Redesigning a minibinder against a Flavobacteriales thioesterase

The target is a thioesterase from Flavobacteriales: MVVSTCKIRIRYAETDQMGYCYYGNYSAFLEMGRVEALRDLGIRYRDLEKSGIMLPVSTLEINYRIPLRYDEIITVETTIFDFPEGTRIKFDNKIFNEKGDLASTAKVVLVFASVKTGKPVSVPREISTILKPHF

The starting minibinder, and first template, is: MPRRPRVRFKNEAGFPRAKAALISALEPGESYTIRQEFDPSGKSSGSIEADSDSPEIRRLVERFRRELDR

Co-folded model of the target and the binder:
């Protein structure tokens, strides 16, 4: 499996009047996590896009347990449990608040798609080759 | 196996209000799950599900079910 972590400071603009991070901003944290996980493997999102492949979200499931607050440093853990086959790649996330409590979990499925046609394509061979040793 | 209150939507009309109302009605320590599925055009459908069975949550779910859970 592949595991990566990154740290993010919650900004004022990301919070409501109560100082809680808006639920809608969590997807950006998840994206930062998976971009970093792929970068740790030597896979750059920008290079995929330059090669004509985009990686849109197909499904997103987020469980919200403990509010995140302004100025907290949170930890986003990103895991790839399953070797990707077909056109999809799955990411699992845990978000820990500054105290280390599990504040949120997520399951995200992305689809490799052609920028030109918008249709799903097979997981690129370069991606599969880089990922294979971890499974 | 308890049924958890859930509102489903086919599109995003009215869903922001349903989410806000449900989240506002939760007690401290209660959790919720938002699930979304996106088609190739970027349009979404999905649900919000609360880990709460309070009378207020049930009333909100009943109120929004007809508008969103089609």
């Amino acid at each position: 499996m592949v595991v990566s972590t990154c740290k993010i400071r919650i900004r004022y603009a990301e919070t409501d009047q109560m100082g809680y991070c808006y639920y809608g901003n969590y997807s950006a944290f998840l994206e930062m996590g998976r971009v970093e996980a792929l970068r740790d493997l030597g896979i750059r999102y920008r290079d995929l896009e330059k090669s004509g492949i985009m990686l849109p979200v197909s499904t997103l499931e987020i469980n919200y347990r403990i509010p995140l607050r302004y100025d907290e440093i949170i930890t986003v853990e990103t895991t790839i449990f399953d070797f990707p086959e077909g056109t999809r790649i799955k990411f699992d996330n845990k978000i820990f608040n500054e105290k280390g409590d599990l504040a949120s979990t997520a399951k995200v499925v992305l689809v490799f798609a052609s920028v030109k046609t918008g249709k799903p394509v097979s997981v690129p061979r370069e991606i599969s080759t880089i990922l294979k040793p971890h499974f | 196996m308890p049924r958890r209150p859930r509102v489903r939507f086919k599109n995003e009309a009215g869903f922001p209000r349903a989410k806000a109302a449900l989240i506002s009605a939760l007690e401290p320590g209660e959790s919720y799950t938002i699930r979304q599925e996106f088609d190739p055009s970027g349009k979404s459908s999905g649900s919000i599900e609360a880990d709460s069975d309070s009378p207020e949550i049930r009333r909100l779910v009943e109120r929004f079910r007809r508008e969103l859970d089609r």

All structures and binding effects described here are computed, not measured.

In what direction, if any, would the binder replacements I23T and Q36R move predicted binding?

Result: Downward. In the binder's helix, Ile23 rests against target Tyr23, a contact that the smaller, polar threonine gives up. In its strand, Arg36 keeps the backbone hydrogen bond to target Leu60 but adds a charge. Either replacement could be responsible, and neither is kept.

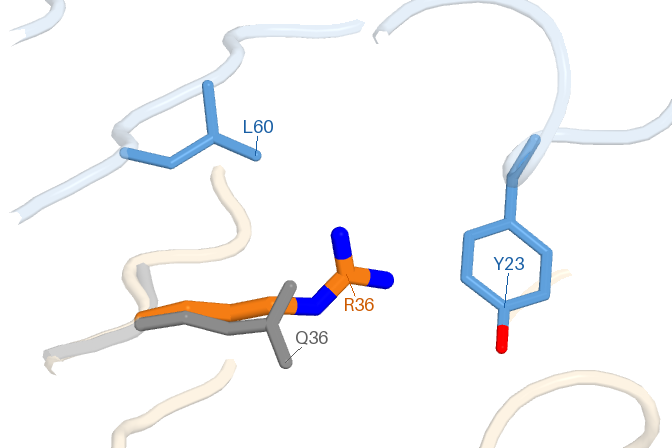
Q36R beside target Tyr23 and Leu60, with the old side chain gray, the new one orange and target residues blue. In every panel, a dashed line is a polar contact in that particular model; the discussion ignores those that don't recur across predictions.

If I23V were adopted, would it be worth keeping?

Result: Not especially; predicted binding barely changes, so the template stays. Valine also loses touch with target Tyr23, while binder Phe15 picks up that ring. Losing this contact therefore seems insufficient to explain the previous decline.

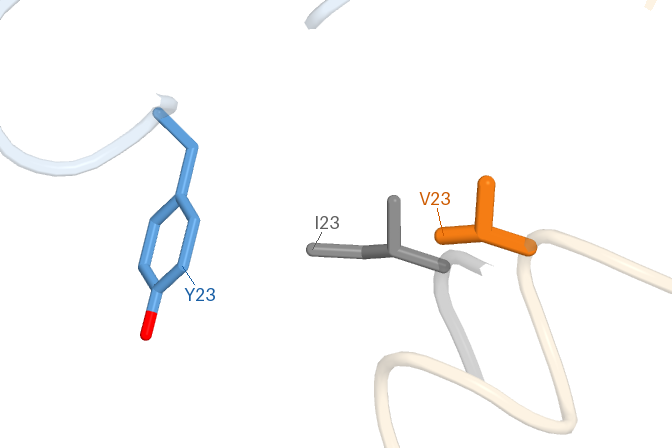
I23V beside target Tyr23.

Should we expect S31K and E37M to leave binding intact, or change it?

Result: Change it, much for the worse in the prediction. In the template, Ser31 lies against target Arg65 and Glu37 against target Thr59. The variant cannot be placed reliably on the target and is dropped. Repulsion between the new lysine and that arginine is plausible, but the methionine may contribute too.

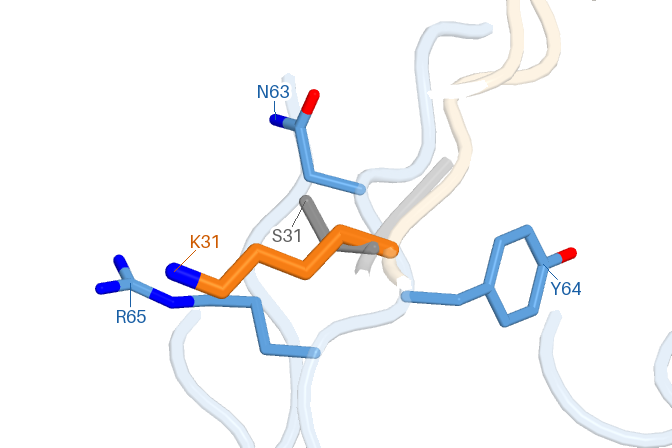
S31K with target Asn63, Tyr64 and Arg65.

Gain, loss or no change from Y32F with E37N?

Result: A predicted loss, so neither is kept. Binder Phe32 preserves the tyrosine's backbone hydrogen bonds and its contact with target Tyr64. The shorter Asn37 only grazes target Ser58 and Thr59, and binder Thr33 loses its packing against target Asn63. Looser contact along the strand may be the cost.

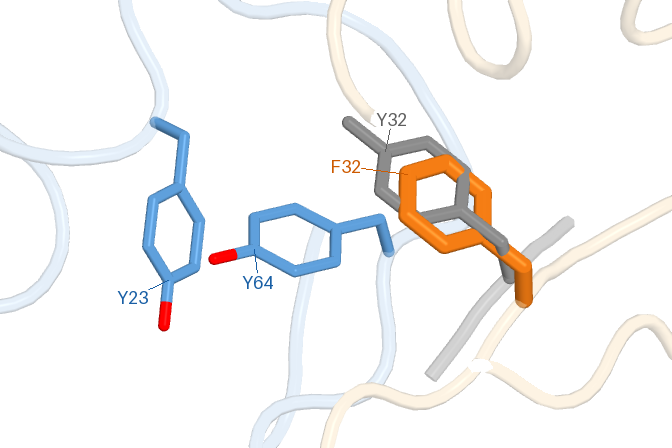
Y32F with target Tyr23 and Tyr64.

Does F38Y make this a better or a worse binder?

Result: Neither; predicted binding stays comparable, and the template keeps Phe38. Both rings sit against target Val57, with the backbone bonded to target Ser58. The added hydroxyl finds no evident partner.

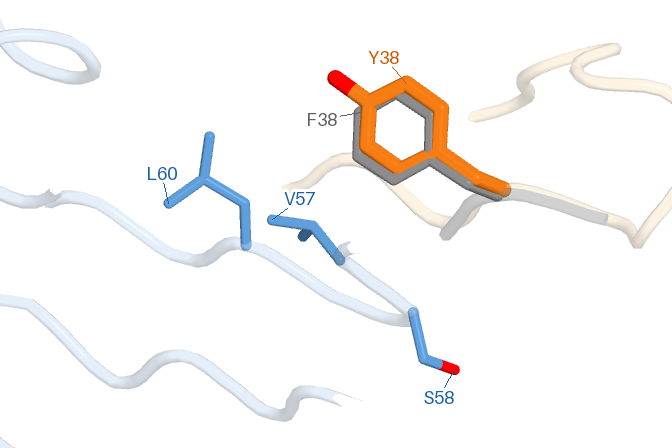
F38Y with target Val57, Ser58 and Leu60.

Which way, if any, would I34M and F38L move predicted binding?

Result: Downward, and both are discarded. Binder residue 34 still meets target Tyr23 and Tyr64, residue 38 still meets target Val57, and their backbone bonds survive. The contacts do not explain the decline, though flexible methionine may support a strand less well than beta-branched isoleucine.

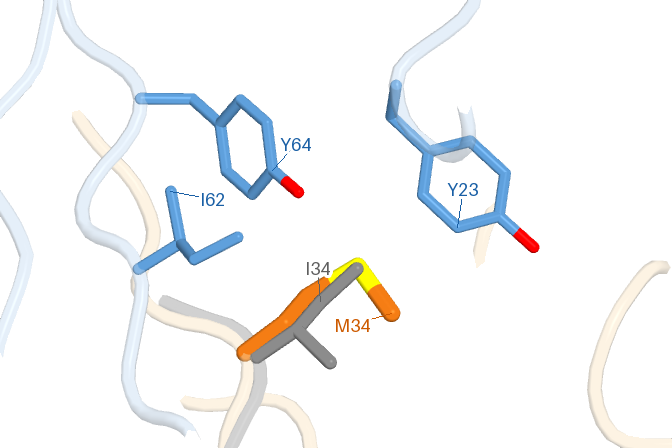
I34M with target Tyr23, Ile62 and Tyr64.

Would Y32K and I34L be worth keeping?

Result: No, predicted binding declines sharply, and no dependable binding arrangement emerges. The template's Tyr32 and Ile34 both lean on target Tyr64 while their backbones pair with the target's strand. Trading a ring for a charge and shifting the nearby side chain's branch point may disrupt both features.

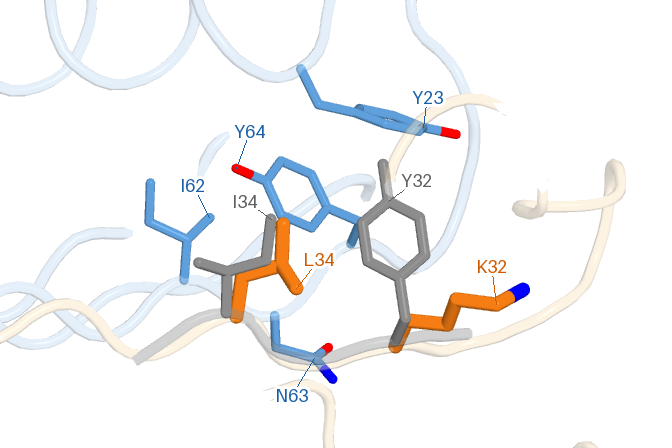
Y32K and I34L with target Tyr23, Ile62, Asn63 and Tyr64.

Should K19Y and Y32F leave binding intact, or change it?

Result: Change it, much for the better in the prediction, and this variant becomes the template. In the binder's helix, Lys19 touches only target Tyr23. Tyr19 nestles among target Tyr22, Tyr23, Tyr26 and Tyr64, hydrogen bonding to Tyr26 and the backbone of Cys21. The binder shifts, bringing its Phe15 and Pro16 against target Tyr23 and its Ile23 against target Pro67.

Binder Phe32 keeps its predecessor's contacts. A ring with a polar tip suits this aromatic cluster, making Tyr19 the likelier source of the gain, although neither replacement is tested alone.

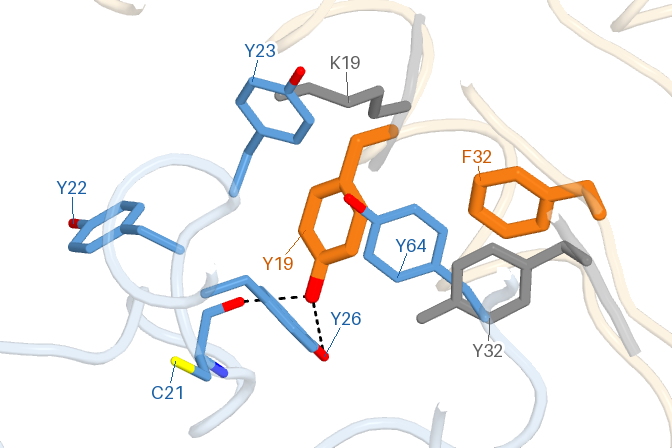
K19Y and Y32F with target Cys21, Tyr22, Tyr23, Tyr26 and Tyr64, the old binder overlaid on the new pose.

Gain, loss or no change from L26I with R35F?

Result: Essentially no predicted change, and the template stands. Either side chain at binder loop position 26 touches target Arg65. Phe35 gives up arginine's salt bridge to target Glu61 but lies across both Thr59 and Glu61, so the added packing may offset the lost charge pair.

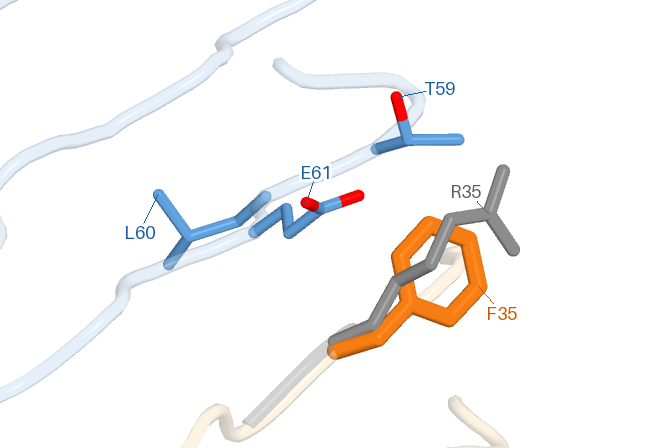
R35F with target Thr59, Leu60 and Glu61.

In what direction would I34V and Q36L move predicted binding?

Result: Downward, so neither carries forward. Binder Val34, a carbon smaller than isoleucine, still reaches target Tyr64 but no longer Tyr23. Leu36 trades the template glutamine's hydrogen bond to target Tyr23 for contact with target Leu60. Both replacements loosen the hold on Tyr23, which may explain the decline.

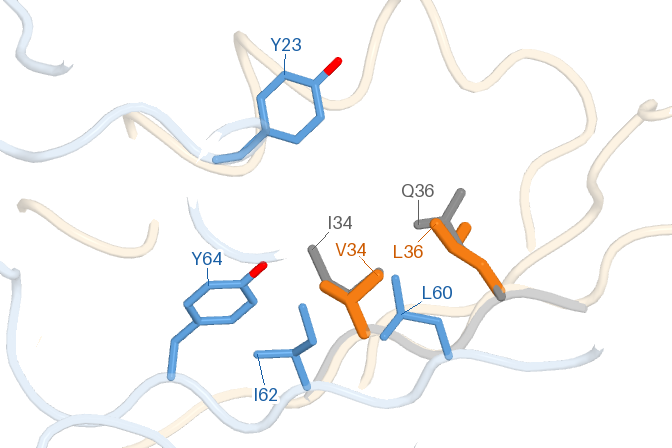
I34V and Q36L with target Tyr23, Leu60, Ile62 and Tyr64.

If R4E were adopted, would it earn its place?

Result: Not especially; predicted binding barely changes, and Arg4 stays. Neither side chain at this binder loop position makes lasting contact with the target, which probably explains why reversing the charge matters so little.

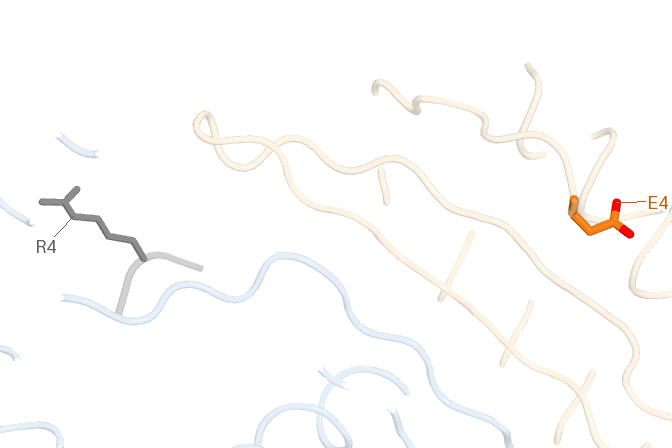
R4E, with the old binder overlaid on the new pose and no target residue near enough to draw.

Should we expect F38V to preserve binding, or alter it?

Result: Preserve it, according to the prediction, and the template is unchanged. Valine loses the ring's contact with target Val57 but keeps the backbone pairing with target Ser58 and adds another hydrogen bond there. Binder Pro5 also meets target Met54. A ring at position 38 appears dispensable here.

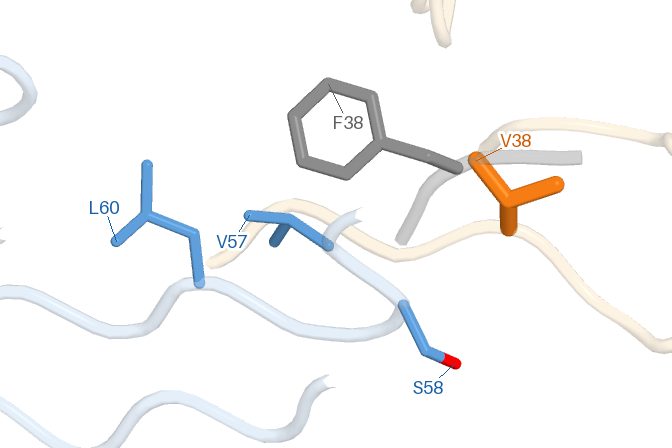
F38V with target Val57, Ser58 and Leu60.

Gain, loss or no change from R3F with Q36L?

Result: No appreciable change in predicted binding, so neither is adopted. Binder residue 3 has no settled target contact either way, and Leu36 again swaps the bond to target Tyr23 for packing against Leu60. This suggests that I34V contributes to the earlier decline with Q36L, unless Phe3 is somehow compensating here.

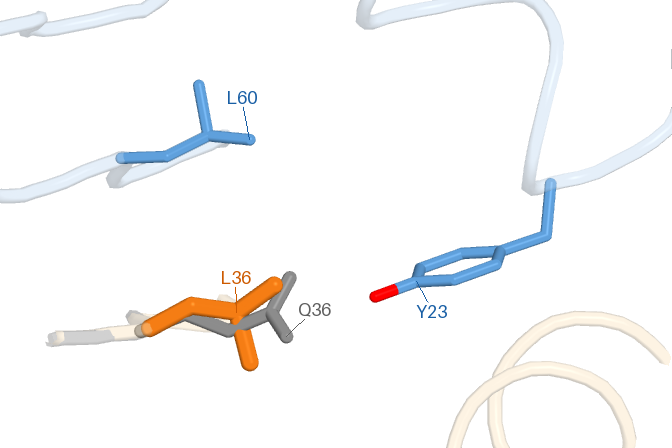
Q36L with target Tyr23 and Leu60.

Do P5V and Q36Y make a better or a worse binder?

Result: A worse one, as modelled, and both are set aside. In the binder's loop, Val5 loses proline's contact with target Pro56. Tyr36 retains a hydrogen bond to target Tyr23 and adds packing against Tyr23 and Leu60. The extra contact does not secure a gain, perhaps because the loop loosens or the bulky ring fits awkwardly.

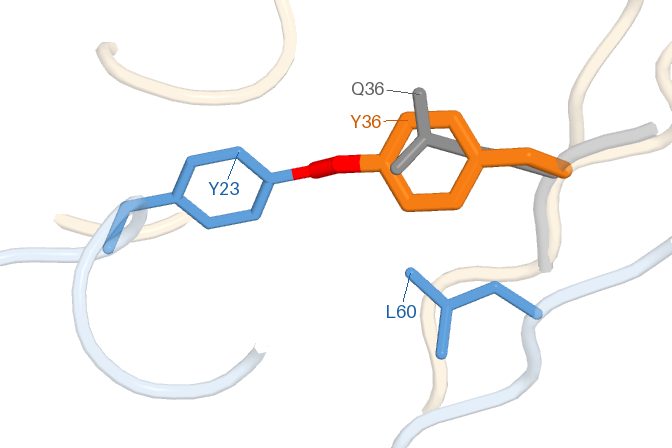
Q36Y with target Tyr23 and Leu60.

Which way, if any, would P16Q move predicted binding?

Result: Upward, and this variant becomes the template. Pro16 in the binder's helix touches target Tyr23, but its side chain cannot hydrogen bond. Glutamine reaches both target Tyr22 and Tyr23 and bonds to the latter's backbone. Binder Val7, Phe9 and Ile23 also gain contacts with target Val57, Tyr23 and Tyr20, respectively. This lone replacement earns the credit, probably through the new bond and a closer overall fit.

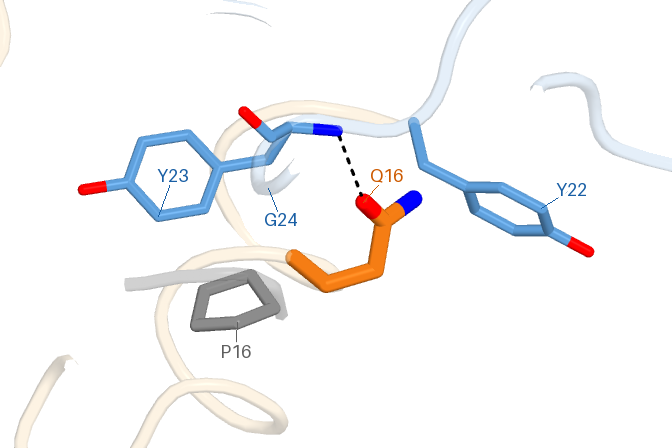
P16Q with target Tyr22, Tyr23 and Gly24.

Would Q16L and F32W be worth adopting?

Result: No, predicted binding falls steeply. Binder Leu16 still touches target Tyr23 but loses the bond to its backbone and the contact with Tyr22. Trp32 maintains strand pairing, yet its larger ring no longer rests on target Tyr64. Binder Val7 and Phe9 lose contacts too. Both replacements remove interactions, so they may share the cost.

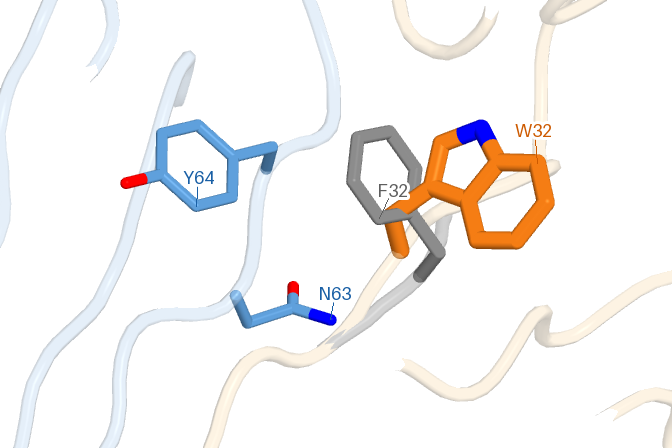
F32W with target Asn63 and Tyr64.

Should R4Q and E37Q leave binding intact, or change it?

Result: Leave it about intact in the prediction, so the template stays. Binder Gln4 now reaches target Tyr45, Glu49 and Met54 and bonds to the backbones of Ile53 and Leu55. Gln37 keeps glutamate's contact with target Thr59, while binder Tyr19 loses touch with target Tyr22. The contacts do not clearly explain why the new loop interactions bring no net benefit.

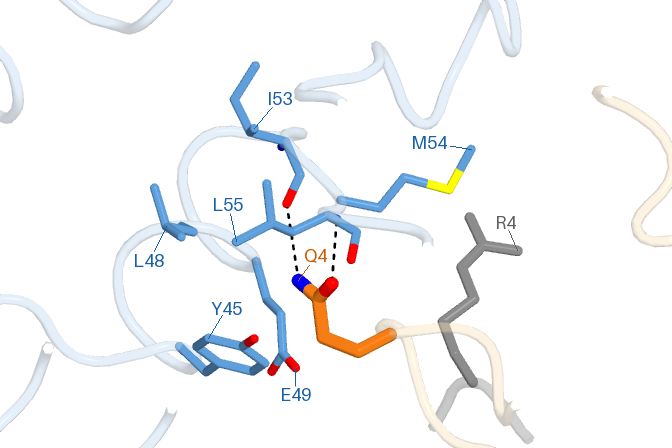
R4Q with target Tyr45, Glu49, Ile53, Met54 and Leu55, the old binder overlaid on the new pose.

Gain, loss or no change from L26A with E30I?

Result: A large predicted loss, and neither is kept. Binder Ala26 loses leucine's contact with target Arg65, while residue 30 only brushes target Tyr64 and Arg65 in either form. Binder Val7 and Phe9 also disengage, suggesting that the effect of these loop replacements spreads across the interface.

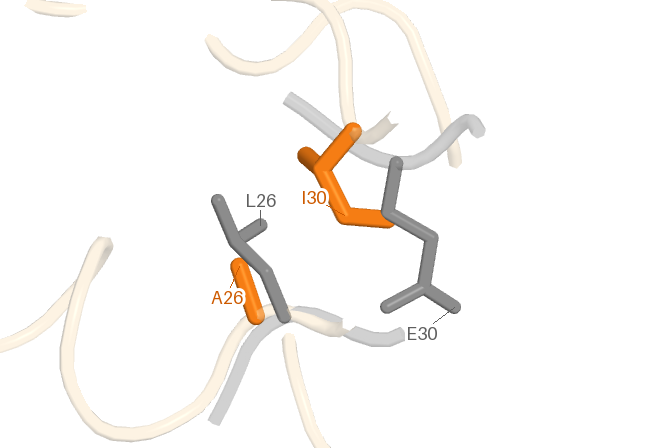
L26A and E30I, with the old binder overlaid on the new pose and no target residue near enough to draw.

The best design carries P16Q, K19Y and Y32F and is predicted to bind far better than the start: MPRRPRVRFKNEAGFQRAYAALISALEPGESFTIRQEFDPSGKSSGSIEADSDSPEIRRLVERFRRELDR

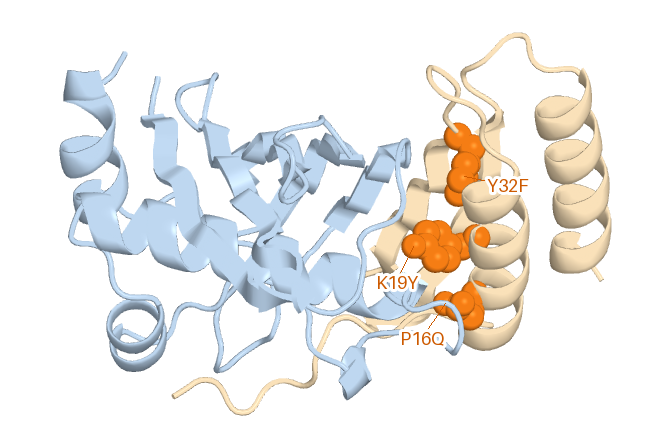
The final complex, with the target pale blue, the binder pale orange and side chains that differ from the start as orange spheres.

The predictions favor a binder that pairs a strand with this target and sets a helix against its tyrosine cluster. Binder positions 32, 34, 36 and 38 make the backbone bonds to target Tyr64, Ile62, Leu60 and Ser58. The favored combination has phenylalanine at 32 against target Tyr64 and isoleucine at 34 spanning target Tyr23 and Tyr64. In the helix it has side chains that both pack and hydrogen bond, tyrosine at 19 and glutamine at 16. Leucine or isoleucine at 26 covers target Arg65.

Binder positions 3, 4, 35 and 38 appear more forgiving. The predictions argue against replacing Ile34, shrinking position 26 to alanine, or placing lysine at 31 or 32, tryptophan at 32 or leucine at 16, though each of these warnings rests on paired replacements.